Student: The target is a LytR/AlgR family response regulator transcription factor from Runella.

Target sequence: METNLPSLKPQKLVEKTVTEEIVHIEGDGNYSRVVMLNGRFAVVTQNIQLLHQNLPPQFIRIHKSYVINVQYLAKILARQKMLLLTNGMRLPIARRRYTEVKNIFKNYQKSA

Starting nanobody: EVQLVESGGGLVQPGGSLRLSCAASGFTGGFYYMSWVRQAPGKGLEWVSYIFVYNGTTNYADSVKGRFTISRDNSKNTLYLQMNSLRAEDTASYYCARRTFVRGGPDVWGQGTLVTVSS

The two are predicted to dock like this:
């Protein structure tokens, strides 16, 4: 699946709408699982780095294996260095990314 | 209270330039998009450009790439659209808007500023 706000023409609203349904992405080598709001997933034959490069800036890399849509970030579990998504998933935050992810979440909360 | 106020519209000849401004007040943080959207007479809304305020990432509709530049002055909380090489088809009311991450599109709109490109 390819979604890209800047390269999207008005006629590609379906692709943009699908992008807004993505909760998080899990990488496994040359494959990525794209997890949707409805609990379903799609498998894409593209590694997580390349897939992330084509997503809107609200998607952030939190771990070598995870990209999340900040829209669905519920809270930071600081003691465990994990985050909780609105779909109930708990995902680890890479040690080197923790401060950045925490700062993004604080900024997101201020953006109300 | 959050507000957006556009200015800088007017009458311009084809090939000319205009700079639109959007004064923003009441916004906090930066994890959101600021956008320009236009509406030609008798037509629907057409997205023009966005900037993601947190990191400055920009993007443009194909119809304006290379001619229009979105920018933001963080110290003044002001969004700009520099429009060069204007064409008759760029005639429209131009709105600035804040786009939320929730489904349903922008949550704050300005009142618009009219740009007319005519000989």
């Amino acid at each position: 699946m390819e979604t890209n706000l800047p390269s999207l023409k008005p006629q590609k609203l379906v692709e943009k709408t699908v992008t807004e349904e993505i909760v998080h992405i899990e990488g496994d080598g040359n494959y990525s699982r794209v997890v949707m709001l409805n609990g379903r997933f799609a498998v894409v034959t593209q590694n997580i780095q390349l897939l992330h490069q084509n997503l809107p800036p609200q998607f952030i890399r939190i771990h070598k294996s995870y990209v999340i849509n900040v829209q669905y970030l519920a809270k930071i579990l600081a003691r465990q260095k994990m985050l909780l998504l609105t779909n109930g998933m708990r995902l680890p935050i890479a040690r080197r990314r923790y401060t950045e992810v925490k700062n993004i979440f604080k900024n997101y909360q201020k953006s109300a | 209270e959050v507000q957006l106020v556009e200015s800088g519209g007017g009458l311009v000849q084809p090939g000319g330039s205009l700079r639109l401004s959007c004064a923003a007040s009441g916004f906090t943080g930066g994890f959101y998009y600021m956008s320009w959207v236009r509406q030609a007479p008798g037509k629907g809304l057409e997205w023009v450009s966005y900037i993601f305020v947190y990191n400055g990432t920009t993007n443009y509709a194909d119809s304006v790439k290379g001619r229009f530049t979105i920018s933001r002055d963080n110290s003044k909380n002001t969004l700009y659209l520099q429009m060069n090489s204007l064409r008759a088809e760029d005639t429209a009311s131009y709105y600035c808007a804040r786009r939320t991450f929730v489904r349903g599109g922008p949550d704050v709109w300005g009142q618009g500023t009219l740009v007319t490109v005519s000989s």

Tutor: All structures and shifts in binding here come from computation, not measurement.

Student: With sequential numbering along each chain, how does the binder's Phe31Trp/Pro106Tyr fare? Phe31 in CDR1 rests against target Gln58, Val70, Ile104 and Tyr108, and its backbone hydrogen-bonds to Asn107 and Ser111. Pro106 in CDR3 has no steady contact.

Tutor: It is predicted to bind better and becomes the incumbent. The pose shifts, Trp31 keeps those contacts and adds target Ile60, and Tyr106 grazes target Leu13. The larger ring may fill this mostly hydrophobic patch better, though either change could be responsible.

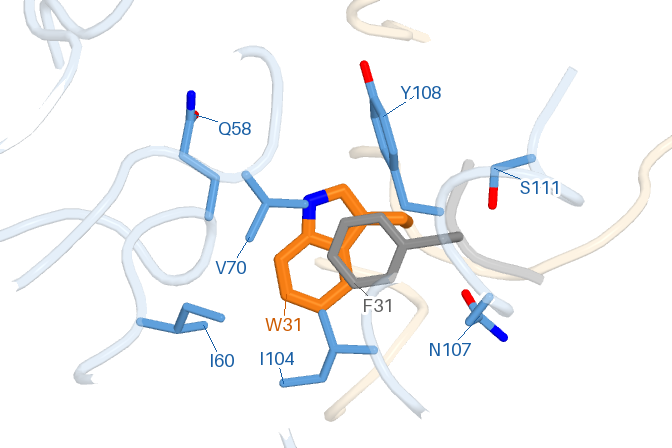
Phe31Trp, with the old side chain gray, the new one orange, and target residues including Ile60, Val70 and Tyr108 blue. The close-ups each come from a single predicted structure, whose polar contacts are dashed; the discussion ignores those that don't recur across predictions.

Student: What about Gly29Arg/Asn55His? Gly29 only brushes target Asn107, Lys110 and Ser111, as Asn55 in CDR2 does target Pro57.

Tutor: Computed binding goes down sharply, and no reliable pose emerges. Such light contacts don't explain it, though CDR1 may need glycine's flexibility.

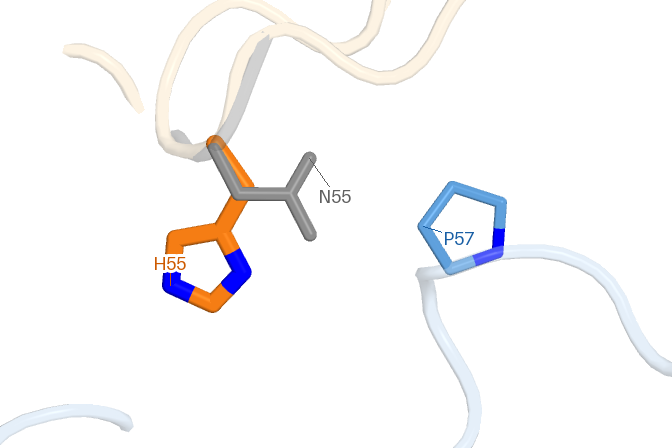
Asn55His near target Pro57, overlaid on the incumbent's pose.

Student: And Tyr33Lys/Phe52Ile? Both original rings lie against target Pro57, and Tyr33 hydrogen-bonds to target Gln58.

Tutor: The calculation strongly disfavors it and cannot place the binder with confidence. Aromatic faces stack well on proline, so removing both plausibly dismantles the seat for Pro57.

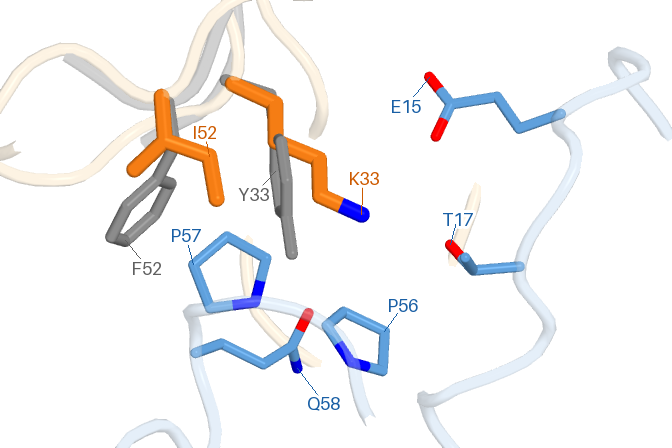
Tyr33Lys/Phe52Ile on the incumbent's pose, near target Pro56, Pro57 and Gln58.

Student: Thr57 in CDR2 also touches the target's Pro57. What does Thr57Glu do?

Tutor: It is expected to hurt badly, leaving the pose uncertain. A longer, charged side chain probably suits this spot poorly, since proline offers nothing to offset burying a carboxylate.

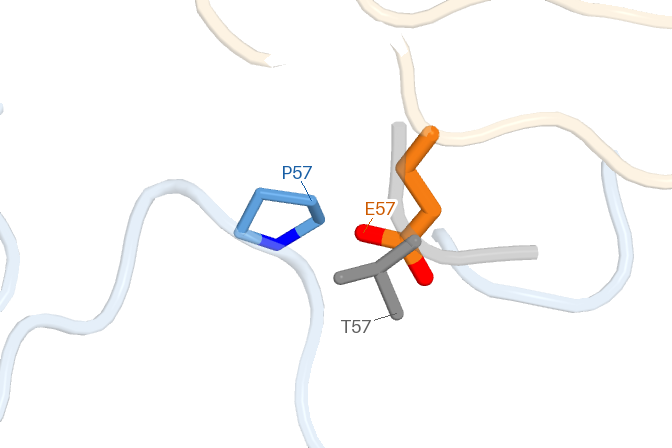
Thr57Glu beside target Pro57.

Student: How about Gly30Gln/Trp31Gly? Both backbones hydrogen-bond to target Asn107 and Ser111, and Trp31 occupies the hydrophobic patch.

Tutor: This design is predicted to bind far worse, with no dependable pose. Losing the ring would empty the patch, and glutamine may distort the loop, but their effects can't be separated.

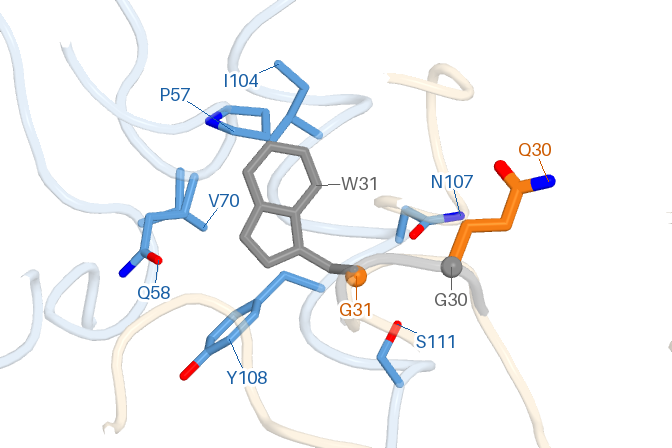
Gly30Gln/Trp31Gly on the incumbent's pose, with target Val70, Ile104, Asn107 and Ser111.

Student: What if Gly30Asn alone replaces that glycine, with its backbone bonds to target Asn107 and Ser111?

Tutor: That is predicted to weaken binding. In a shifted pose, Asn30 leans on Asn107 and keeps the bond to Ser111, but binder residues 30 and 31 both lose their backbone bonds to Asn107. Glycine seems to let the loop approach closely enough to form them.

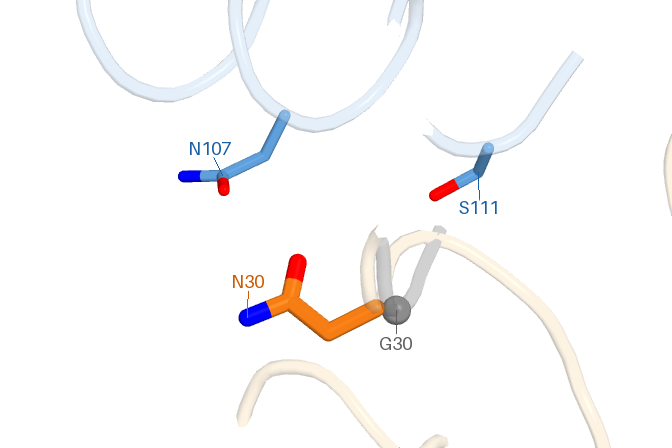
Gly30Asn with target Asn107 and Ser111.

Student: And Phe52Gln/Tyr106Ile? Phe52 sits against target Pro57, while Tyr106 just reaches target Leu13.

Tutor: Computed binding falls steeply, and the binder has no clear placement. I suspect the trade of a ring for a polar amide beside Pro57, although Ile106 may contribute.

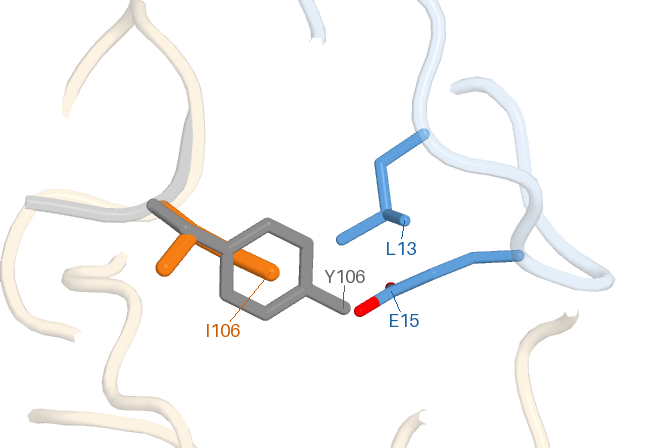
Tyr106Ile on the incumbent's pose, near target Leu13 and Glu15.

Student: Tyr54 in CDR2 lies on Ile104 and Asn107 in a target helix. What happens with Tyr54Thr?

Tutor: It is heavily disfavored by the calculation, which gives no trustworthy pose. Threonine retains a hydroxyl but is probably too short to cover the helix surface.

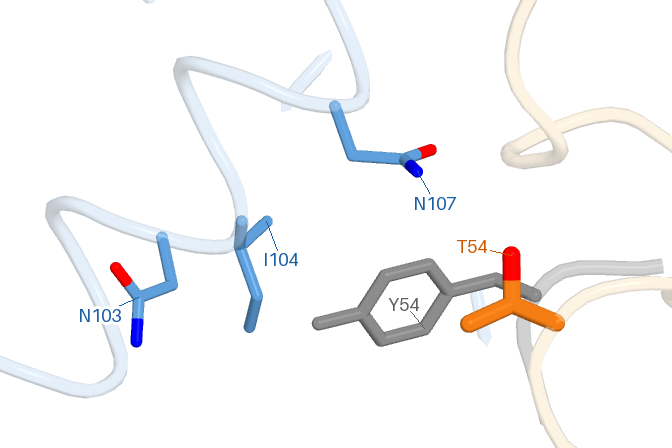
Tyr54Thr on the incumbent's pose, facing target Asn103, Ile104 and Asn107.

Student: What about Phe101Thr? That CDR3 ring contacts target Gln58, Gln71 and Tyr108.

Tutor: Computed binding goes up, so Thr101 joins the incumbent. The pose shifts, Thr101 touches only Gln58, and binder Arg99 ends up near the like-charged target Lys16. These contacts don't explain the gain; perhaps a small polar residue settles more easily beside the glutamines.

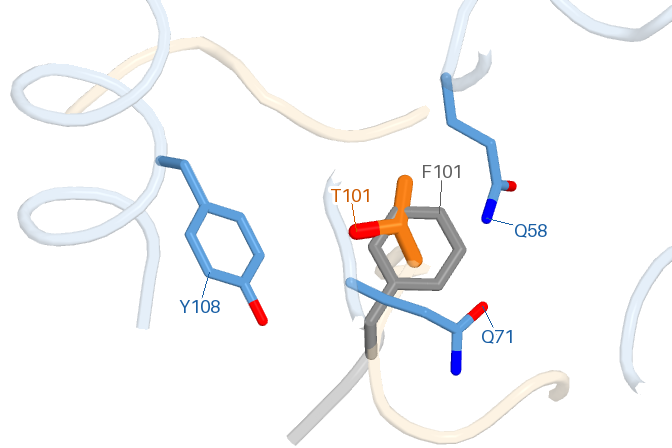
Phe101Thr with target Gln58, Gln71 and Tyr108.

Student: And Tyr33Ala? Tyr33 still meets target Pro57 and hydrogen-bonds to Gln58.

Tutor: The change is predicted to weaken binding greatly, with no convincing pose. Alanine supplies neither the ring nor the hydroxyl, suggesting that at least one is important.

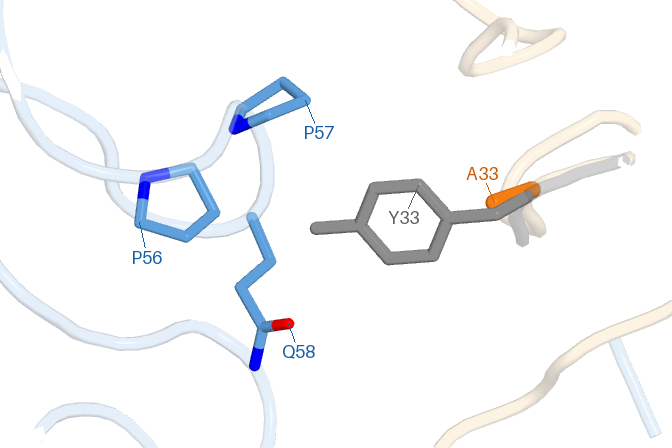
Tyr33Ala on the incumbent's pose, by target Pro56, Pro57 and Gln58.

Student: How does Tyr50Leu do? In the incumbent, this CDR2 tyrosine presses on target Pro57.

Tutor: It is expected to hurt considerably, and the pose is unresolved. Hydrophobicity alone seems insufficient, as leucine lacks tyrosine's reach, flat face and hydroxyl.

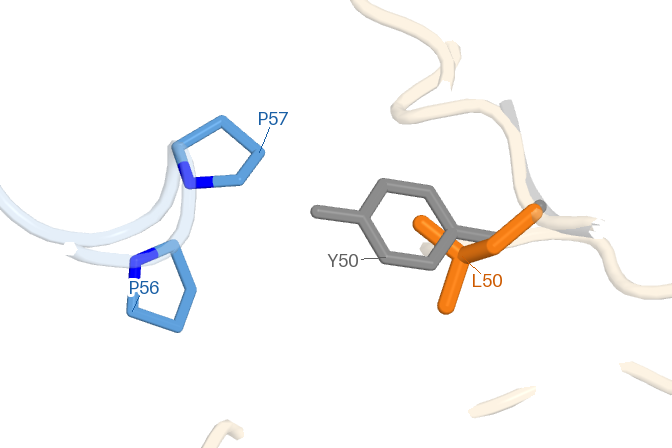
Tyr50Leu on the incumbent's pose, near target Pro56 and Pro57.

Student: What of Arg99Tyr/Val102Arg in CDR3? Arg99 forms a salt bridge with target Glu20 but lies near Lys16. Val102 skims target Gln71 and Tyr108.

Tutor: The pair is predicted to strengthen binding, and both are carried forward. Tyr99 rests on target Leu8 and hydrogen-bonds to Glu20, while Arg102 lies along target Tyr108 and bonds to its backbone. As the pose shifts, binder Tyr33 and Tyr50 also reach Leu8. Relief of charge repulsion and added packing could both matter, and neither change is tested alone.

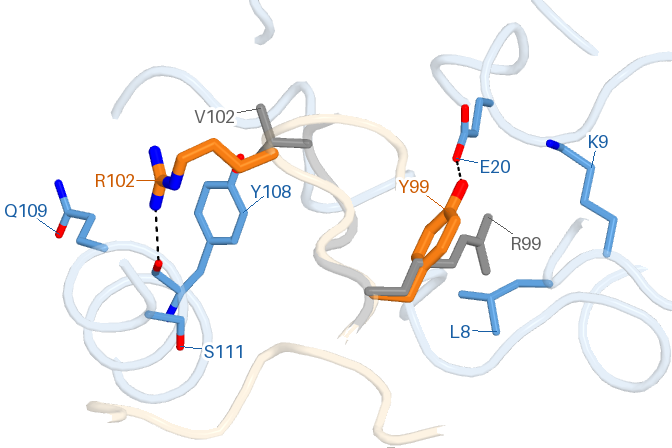
Arg99Tyr/Val102Arg with target Leu8, Glu20 and Tyr108, the old binder overlaid on the new pose.

Student: And Phe52Val by itself, where the ring meets target Pro57?

Tutor: It is predicted to bind much worse, without a reliable pose. Valine is probably too short, and together with the isoleucine and glutamine designs, this suggests a need for an aromatic face here.

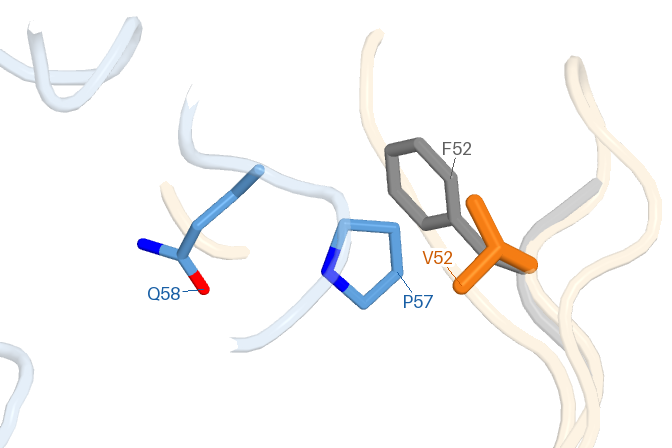
Phe52Val on the incumbent's pose, beside target Pro57 and Gln58.

Student: What about Trp31Phe/Tyr32Leu? Trp31 covers the patch around target Ile60 and Val70, whereas Tyr32 hardly touches target Ser111.

Tutor: Computed binding drops a long way, and the placement becomes uncertain. Phenylalanine may lose the reach to Ile60, but it fits the patch in the starting design, so Tyr32 may also matter, perhaps by shaping CDR1.

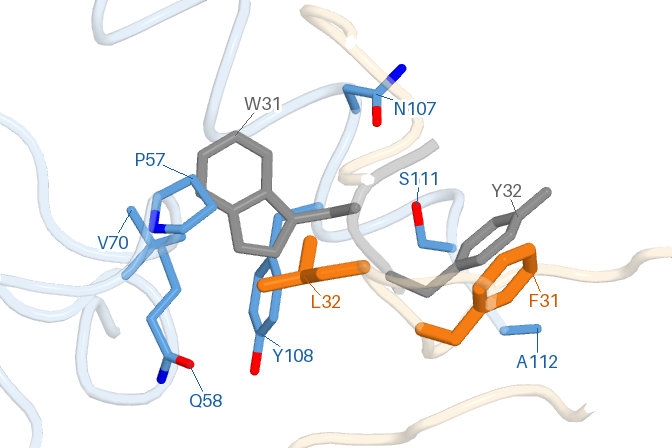
Trp31Phe/Tyr32Leu on the incumbent's pose, with target Val70, Tyr108 and Ser111.

Student: And Thr101Phe/Tyr106Phe? Thr101 now contacts target Gln58 and Gln71, with a backbone bond to the latter, and Tyr106 lies against target Leu5 and Pro6.

Tutor: The calculation disfavors this design. Phe101 keeps threonine's contacts, but Phe106 merely grazes target Leu8. The pose shifts, taking binder Tyr33 and Tyr50 off Leu8, and binder Thr57 off target Pro57. Either the added bulk or the missing tyrosine hydroxyl could be tilting the binder.

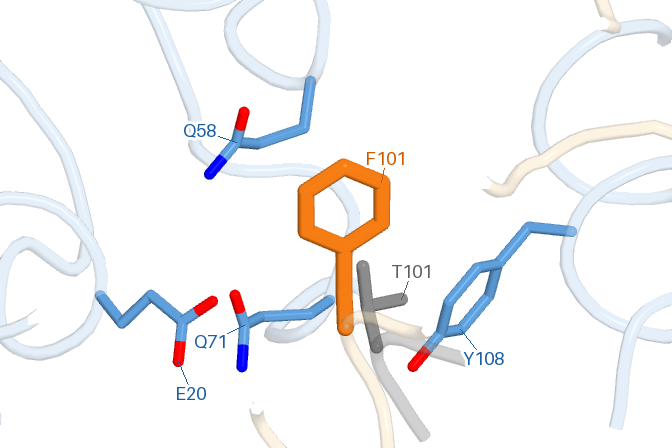
Thr101Phe with target Glu20, Gln58, Gln71 and Tyr108.

Student: How about Tyr50Phe/Tyr106Lys? Tyr50 touches target Leu8, and Tyr106 covers target Leu5 and Pro6.

Tutor: It is expected to hurt. The pose moves, Phe50 switches to target Pro57, and Lys106 finds no lasting partner. Binder Thr28 gains a backbone bond to target Ala112, but Tyr33 loses target Leu8 and Tyr99 its bond to target Glu20. Lysine likely suits the nonpolar Leu5 and Pro6 poorly, though Tyr50's hydroxyl may also count.

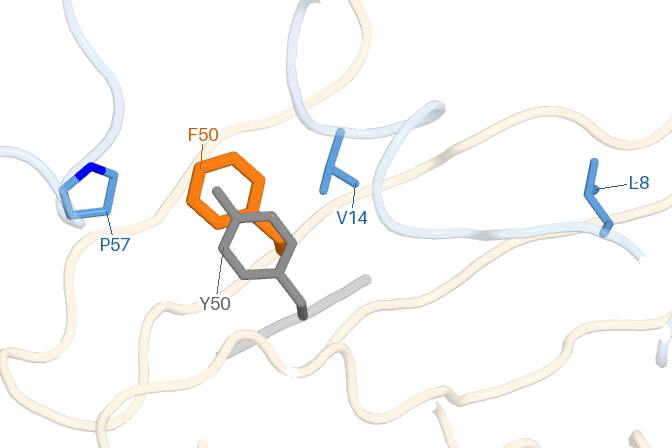
Tyr50Phe with target Leu8, Val14 and Pro57.

Student: Which design comes out best overall?

Tutor: The one carrying Phe31Trp/Arg99Tyr/Phe101Thr/Val102Arg/Pro106Tyr. It is predicted to bind far better than the start, with a confidently modelled interface.

Its sequence: EVQLVESGGGLVQPGGSLRLSCAASGFTGGWYYMSWVRQAPGKGLEWVSYIFVYNGTTNYADSVKGRFTISRDNSKNTLYLQMNSLRAEDTASYYCARYTTRRGGYDVWGQGTLVTVSS

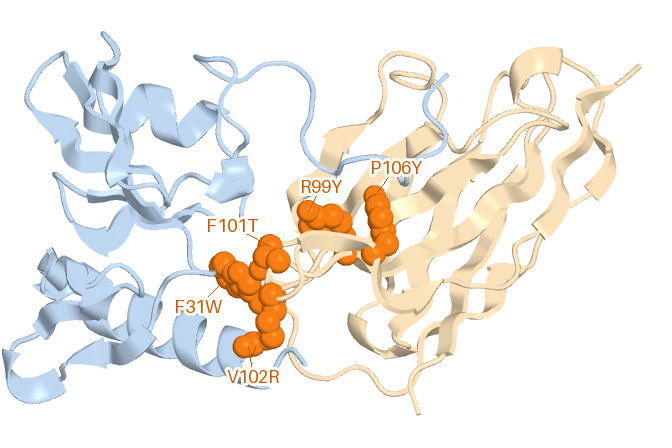
The final complex, with the target pale blue, the binder pale orange, and side chains that differ from the start as orange spheres.

Student: So what does this target want from a binder?

Tutor: The predictions favor a largely aromatic surface. Binder Trp31 fills the patch formed by target Ile60, Val70, Ile104 and Tyr108, with Gly30 beside it making backbone bonds. Binder Tyr33, Phe52 and the small, neutral Thr57 surround target Pro57, while Tyr54 covers the helix at target Ile104 and Asn107.

Tyrosines at binder positions 50, 99 and 106 meet the target's nonpolar Leu5, Pro6 and Leu8, and binder Arg102 bonds to the backbone of target Tyr108, although support for 99, 102 and 106 comes only from paired changes. At binder position 101, small threonine is favored over phenylalanine.

The predictions argue against replacing the binder's rings at 33, 50, 52 or 54 with smaller nonaromatic side chains, adding a side chain at 30, or putting glutamate at 57.